The starting design is an 87-residue minibinder that rests its second and third helices against its target, a HutD-family protein from Sphingopyxis. All structures and binding outcomes here are computed rather than measured, with each variant judged by a model's rating of its interface.

Target sequence: MTSVRHLPAEARIARAWRNGGGVTRDVALFPEGAGDEDFLWRASIATIAADGPFSPWPGVDRALMLLHGKLTLAVGDDERDLEAGDPAQAFAGEEAVSARPCGGACIVLNLMARRGDARIMLERWTTGRLSKADQLLLLAESATTIGLNGQSINLAAEDALLLTPKEVTGLTFDHPVIVAEIFSGAEQFAQI

Starting binder sequence: GEKEKKKLREILPIFEETLKKNKDKAAYMLGDIKVIGEFILEQDLSEKEVLRRFGIFVGMMETFQANNKNNPKYVDKTKKVLAIINQ

The predicted pose of the binder on its target:
């Protein structure tokens, strides 16, 4: 039996930012029920409506992918001009990071991994691939049919699936899919 | 202030109706705009904070309207919302 969690966009609880510049919706947290102090990794989608800083996350590595709009991302002294479709941007959670939407609100996918406990690679895949990750998070940018082990799963825009790659015998997409490969670290067991 | 909150009370039901019918990518942006409006109504904010957040709300609605000006799912509802904003 393949472990698959369907994570529909419509089930997400949106929370306005304290500073008023955006909204965040959690896609997944691991372990389930984790909070800010004890997650190993988390995925969220945020709408950025105004210029402003990101909160710092000591001990966390981050990957950010722009899903909609144009954004200038400042990471320390480095400015990165992003458009939807660009590759994920990686940075340490300790970095001073700010965002400036260009021409309207932007939507971003954020992946966070607690350093030493998890590592995430975030990409767009056009076809399914073999993966040695411990968990695979798939996110649809538009309506997409996923073929998984001979069965079809229909995803609406921003729906996600969380699955275990070791149980996958077939994976296909009829549109490109955003994929987070999540590796539970050998680092957790190699902390000498 | 209370003027902006009064407009929001008229606007938010239009969002709820629209979001029941639509689950596409644009609906998630409209849902986020709705969340900002709800926060303004639900929280005990200063006059200054109400005005600032309402400004963000209006800016997002104007951008949404521009991005969806030819989308029949949204065009009539967004015109109605912007008309209320501009009262």
């Amino acid at each position: 039996m393949t472990s698959v969690r369907h994570l529909p966009a419509e089930a997400r609880i949106a929370r306005a930012w304290r500073n008023g510049g955006g909204v965040t919706r959690d896609v997944a947290l691991f372990p389930e029920g984790a909070g800010d102090e004890d997650f190993l990794w988390r995925a969220s989608i945020a709408t950025i409506a105004a210029d402003g800083p990101f909160s710092p996350w000591p001990g966390v590595d981050r990957a950010l992918m722009l899903l909609h709009g144009k954004l200038t991302l400042a990471v320390g002294d480095d400015e990165r001009d992003l458009e939807a479709g660009d590759p994920a941007q990686a940075f340490a959670g300790e970095e001073a990071v700010s965002a400036r939407p260009c021409g309207g609100a932007c939507i971003v996918l954020n992946l966070m991994a607690r350093r030493g406990d998890a590592r995430i690679m975030l990409e767009r895949w056009t076809t399914g691939r073999l993966s040695k990750a411990d968990q695979l998070l798939l996110l649809a940018e538009s309506a997409t049919t996923i073929g998984l082990n001979g069965q079809s799963i229909n995803l609406a825009a921003e729906d996600a699936l969380l699955l275990t790659p070791k149980e996958v015998t077939g994976l296909t997409f009829d549109h490109p899919v955003i994929v987070a490969e999540i590796f539970s670290g050998a680092e957790q067991f190699a902390q000498i | 202030g209370e003027k902006e909150k009064k407009k929001l009370r008229e606007i938010l039901p239009i969002f709820e109706e629209t979001l029941k019918k639509n689950k596409d990518k644009a609906a998630y942006m409209l849902g986020d705009i709705k969340v900002i409006g709800e926060f303004i109504l639900e929280q005990d904010l200063s006059e200054k904070e109400v005005l600032r957040r309402f400004g963000i709300f209006v800016g997002m609605m104007e951008t949404f309207q521009a991005n969806n000006k030819n989308n029949p799912k949204y065009v009539d509802k967004t015109k109605k919302v912007l008309a209320i904003i501009n009262q």

On binder helix 2, D32 forms a salt bridge with target R25, hydrogen-bonds to target T47 and lies against target V23, all strand residues. Binder Y28, M29, V35, I36 and F39 supply the surrounding packing. On helix 3, binder R52 and R53 hydrogen-bond to the backbone of a target loop, at N19 and R18 respectively. Each variant is made from and compared with the reference, the best design so far.

Q: What does I36L do in binder helix 2?

A: Predicted binding is about the same. Leucine rests against target V23 just as isoleucine does, so the two isomers appear interchangeable here.

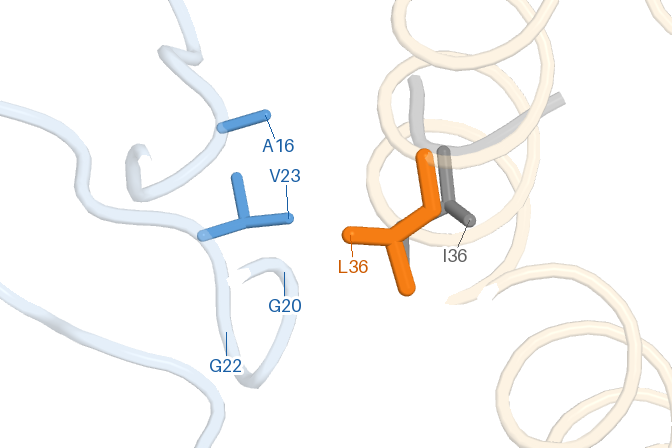
I36L near target A16, G20, G22 and V23, with the old side chain gray, the new one orange and target residues blue. In every panel, a dashed line is a polar contact in that particular model; the text follows the consensus of the predictions, so the two can differ.

Q: How does I56V fare in binder helix 3?

A: It ranks about level with the reference. Isoleucine only grazes target G20, A49 and A50, and the shorter valine still brushes G20 and A49, so the missing carbon probably contributes little.

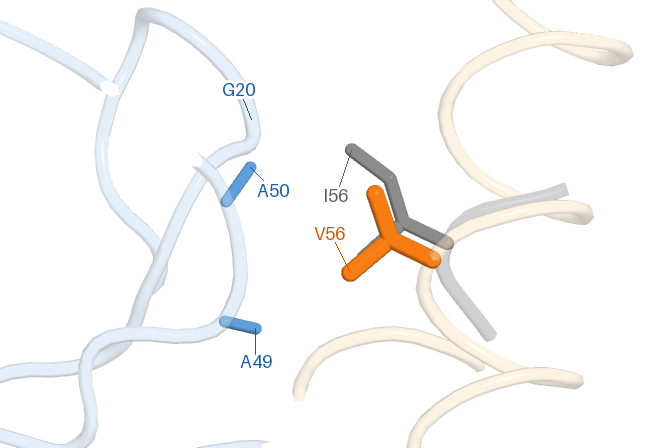
I56V beside target G20, A49 and A50.

Q: What happens when Y28F removes a hydroxyl from binder helix 2?

A: The modelled interface is about as good as before. Tyrosine meets target A9 and E158, while phenylalanine keeps only E158. The hydroxyl seems dispensable.

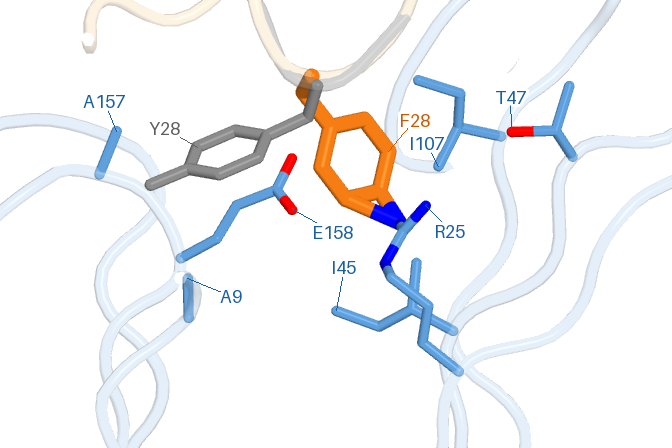
Y28F with target residues including A9, R25 and E158.

Q: And M29H, at the next binder position?

A: This variant is a poorer predicted binder. Methionine lies against target T47, A105 and I107, and a polar ring may suit that largely nonpolar patch less well. The variant cannot be placed reliably, so its contacts are unknown.

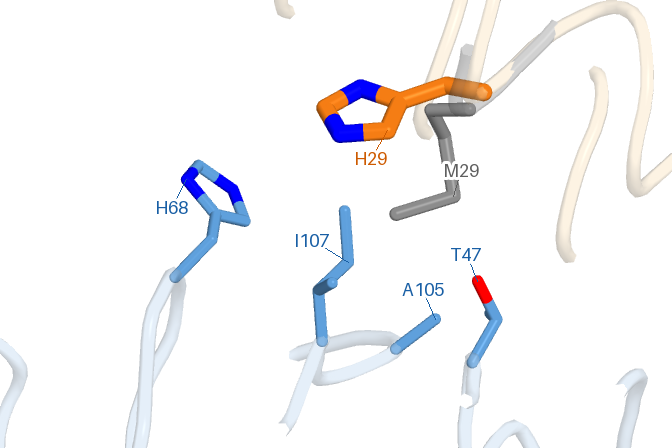
M29H near target T47, H68, A105 and I107.

Q: What comes of D32W in binder helix 2?

A: The change is predicted to impair binding. Tryptophan lacks the carboxylate that engages target R25 and T47, and it needs much more room. Either could matter, but the model offers no dependable arrangement to check.

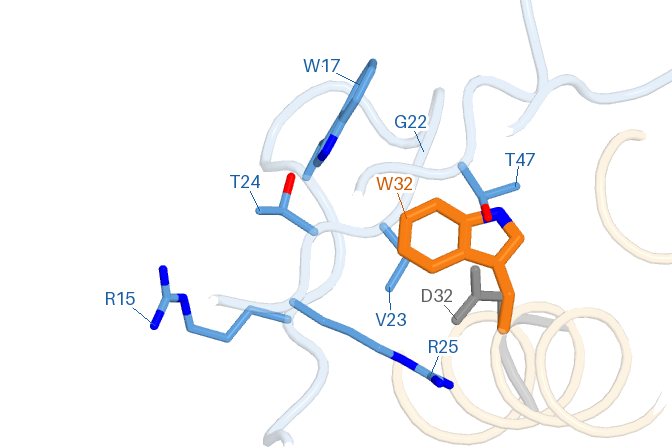
D32W laid onto the earlier design's pose, with target residues including V23, R25 and T47.

Q: How does the binder respond to I56L?

A: The modelled interface deteriorates, and the binder's placement becomes uncertain. Isoleucine's contacts with target G20, A49 and A50 are slight. Since valine is tolerated, branching close to the backbone may fit here better than leucine's more distant fork.

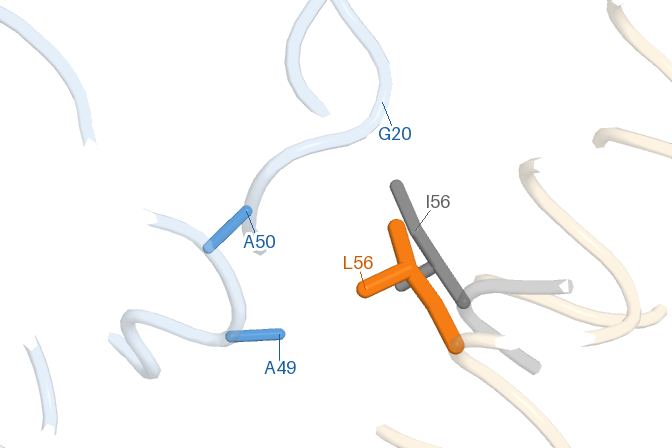
I56L beside target G20, A49 and A50.

Q: What is the effect of N67T in binder helix 3?

A: Predicted binding hardly moves. Both side chains skim target H68. Elsewhere, binder M29 loses its packing against target T47 and I107, at no evident cost.

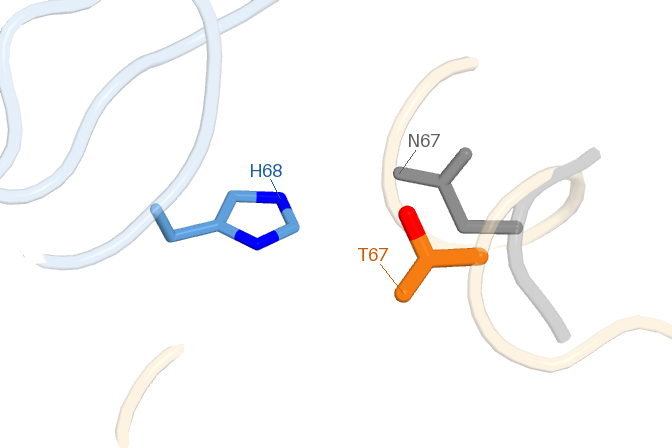
N67T next to target H68.

Q: What does Y28L do to the binder?

A: It is predicted to improve binding, and the variant becomes the reference. Leucine keeps tyrosine's packing against target A9 and E158, and a backbone hydrogen bond to target R25 appears. Because phenylalanine gives no gain, a plausible reading is that a smaller, nonaromatic side chain lets the helix settle more favorably.

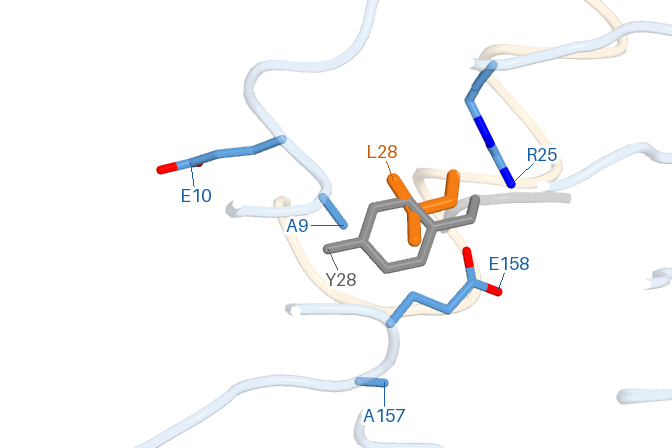
Y28L among target A9, E10, R25, A157 and E158.

Q: With Y28L carried forward, how does F54Y in binder helix 3 compare?

A: The two designs are roughly tied by the score. Neither ring makes lasting contact with the target, so the added hydroxyl presumably has no partner there.

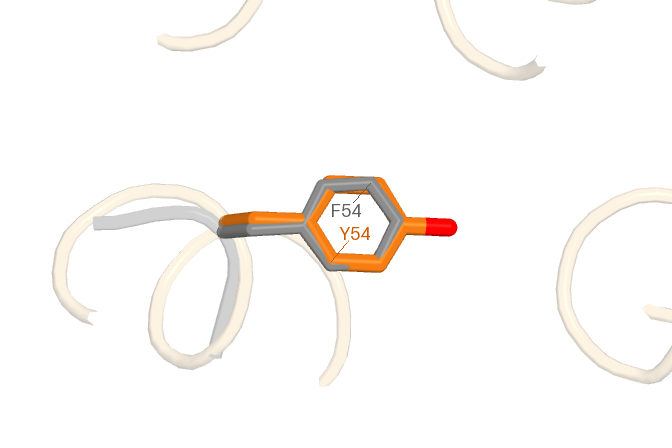
F54Y, with no target residue close enough to be drawn.

Q: What follows from K25I in binder helix 2?

A: It is predicted to destabilize the complex. Lysine lies against target A157, whereas isoleucine meets target I107 and E158. Binder M60 and T63 also gain packing, on target A105 and G104 respectively, so lost packing is no obvious explanation. Lysine's positive charge may be useful near the target's acidic E141 and E158.

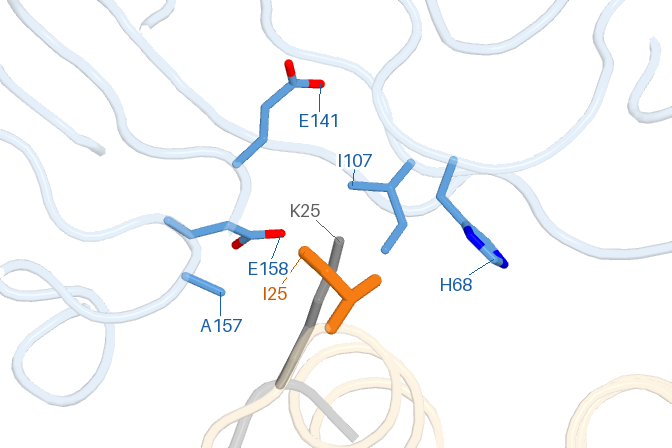
K25I near target H68, I107, E141, A157 and E158.

Q: What if D32E lengthens the binder's acidic side chain?

A: The variant is a far poorer predicted binder, with no trustworthy bound position. Aspartate touches target V23 while bonding to target R25 and T47. Glutamate has the same charge and an extra methylene, which suggests that these interactions depend on exact reach.

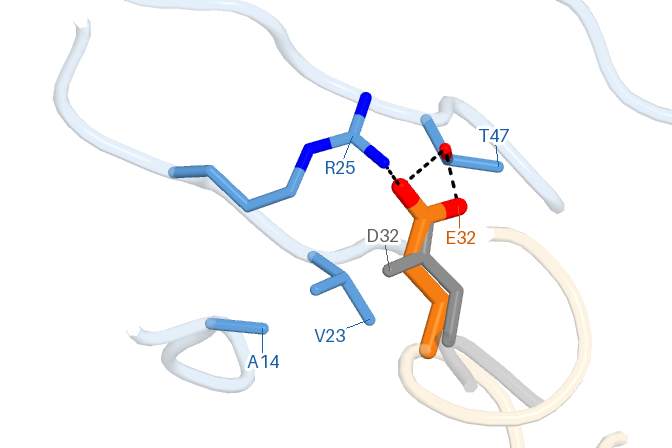
D32E with target A14, V23, R25 and T47.

Q: How does the binder fare with N67D?

A: The modelled interface improves, making this the new reference. Aspartate, like asparagine, only brushes target H68, while binder M60 gains packing against target A105. A negative charge may complement the histidine, though so light a contact leaves that uncertain.

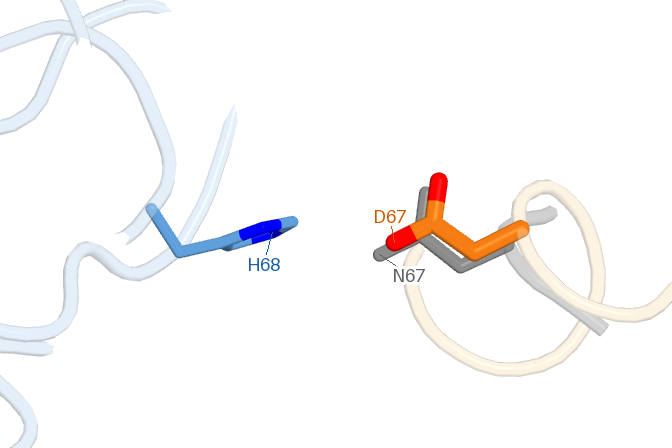
N67D next to target H68.

Q: From the reference carrying Y28L and N67D, what does D67V do?

A: It is predicted to impair binding severely. Valine does not sustain the light contact with target H68. Binder M29 also loses packing against target T47 and I107, and binder R53 against target G20. With similarly shaped threonine tolerated earlier, the loss of polarity and charge is a likelier cause than branching.

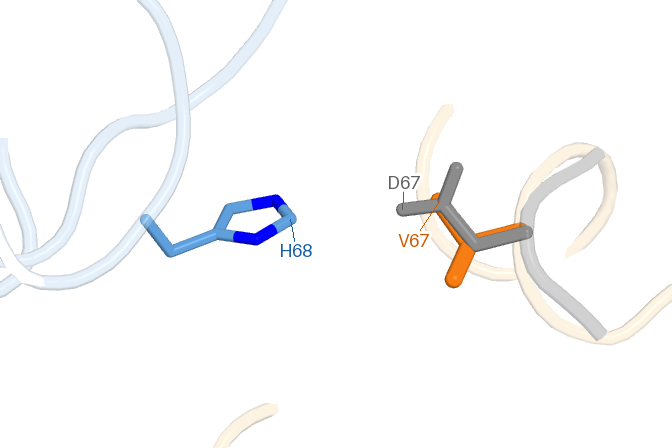
D67V next to target H68.

Q: What is the result of D32I in the binder?

A: The variant is far inferior by the score, and the model cannot settle how it sits. Isoleucine might cover target V23, but it cannot reproduce aspartate's bonds to target R25 and T47, which probably accounts for the drop.

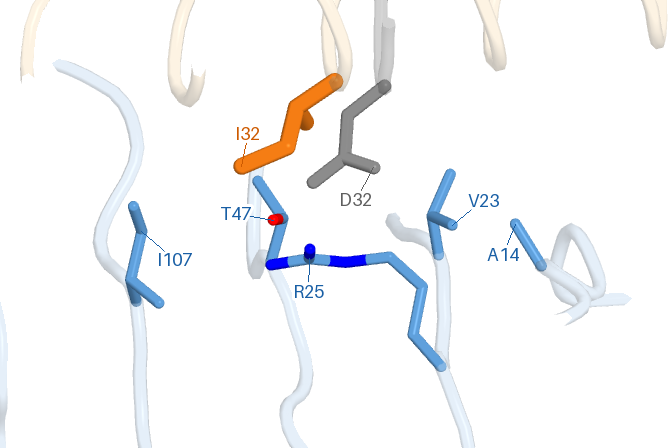
D32I among target A14, V23, R25, T47 and I107.

Q: How does D32E behave now that the binder carries N67D?

A: The modelled interface again deteriorates sharply, leaving no reliable placement. Aspartate's links to target R25 and T47 seem to need the shorter side chain in this background too.

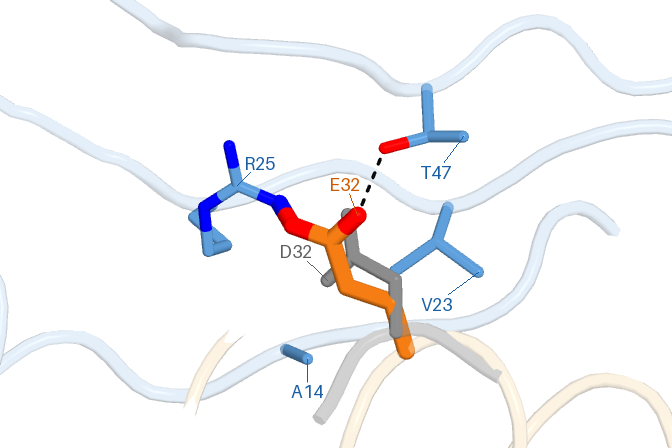
D32E near target A14, V23, R25 and T47.

Q: What does I36A do in binder helix 2?

A: It gives a far better predicted binder, which becomes the reference. Isoleucine presses against target V23, while alanine scarcely reaches it. Binder V35 gains packing against target R15, binder F39 against target R18, and binder T63 hydrogen-bonds to the backbone of target A105. In exchange, binder M29 loses packing against target T47 and I107, and binder M60 against target A105. As leucine makes no difference here, removing bulk may be what lets neighboring residues seat more closely.

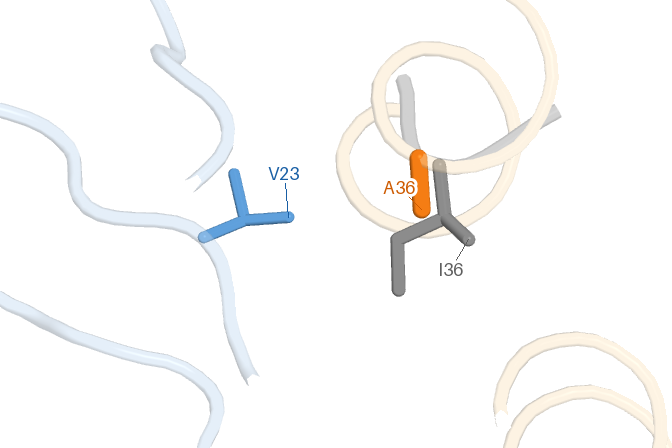
I36A beside target V23.

The best design overall combines Y28L, I36A and N67D. It is a far better predicted binder than the start, and its interface is modelled with confidence.

Final binder sequence: GEKEKKKLREILPIFEETLKKNKDKAALMLGDIKVAGEFILEQDLSEKEVLRRFGIFVGMMETFQADNKNNPKYVDKTKKVLAIINQ

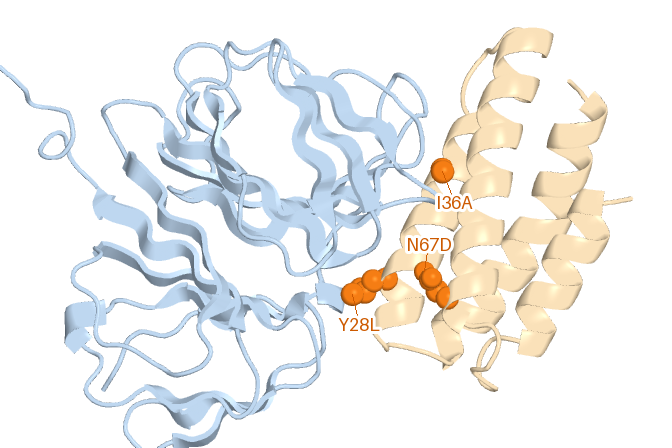
The whole final complex, with the target pale blue, the binder pale orange and the side chains changed by Y28L, I36A and N67D as orange spheres.

For this target, the predictions favor a helix 2 anchored by binder D32, whose short acidic side chain engages target R25 and T47. Around it they favor leucine at binder position 28, against target A9 and E158, and a small alanine at binder position 36. Binder V35 and F39 provide nonpolar cover for the target loop spanning A14 to R18. Lysine is preferred to isoleucine at binder position 25, where in the final model it touches target A157 and hydrogen-bonds to the backbone of target E141.

On helix 3, the favored design has binder R52, R53 and T63 bonding to the target backbone, and binder I56 and M60 resting on target A49. Binder position 56 accepts isoleucine or valine, and position 67 does best with aspartate, which hydrogen-bonds to target H68 in the final model. On the binder, the predictions advise against replacing D32, even with glutamate, and against histidine at 29, leucine at 56, valine at 67, an aromatic ring at 28 or needless bulk at 36.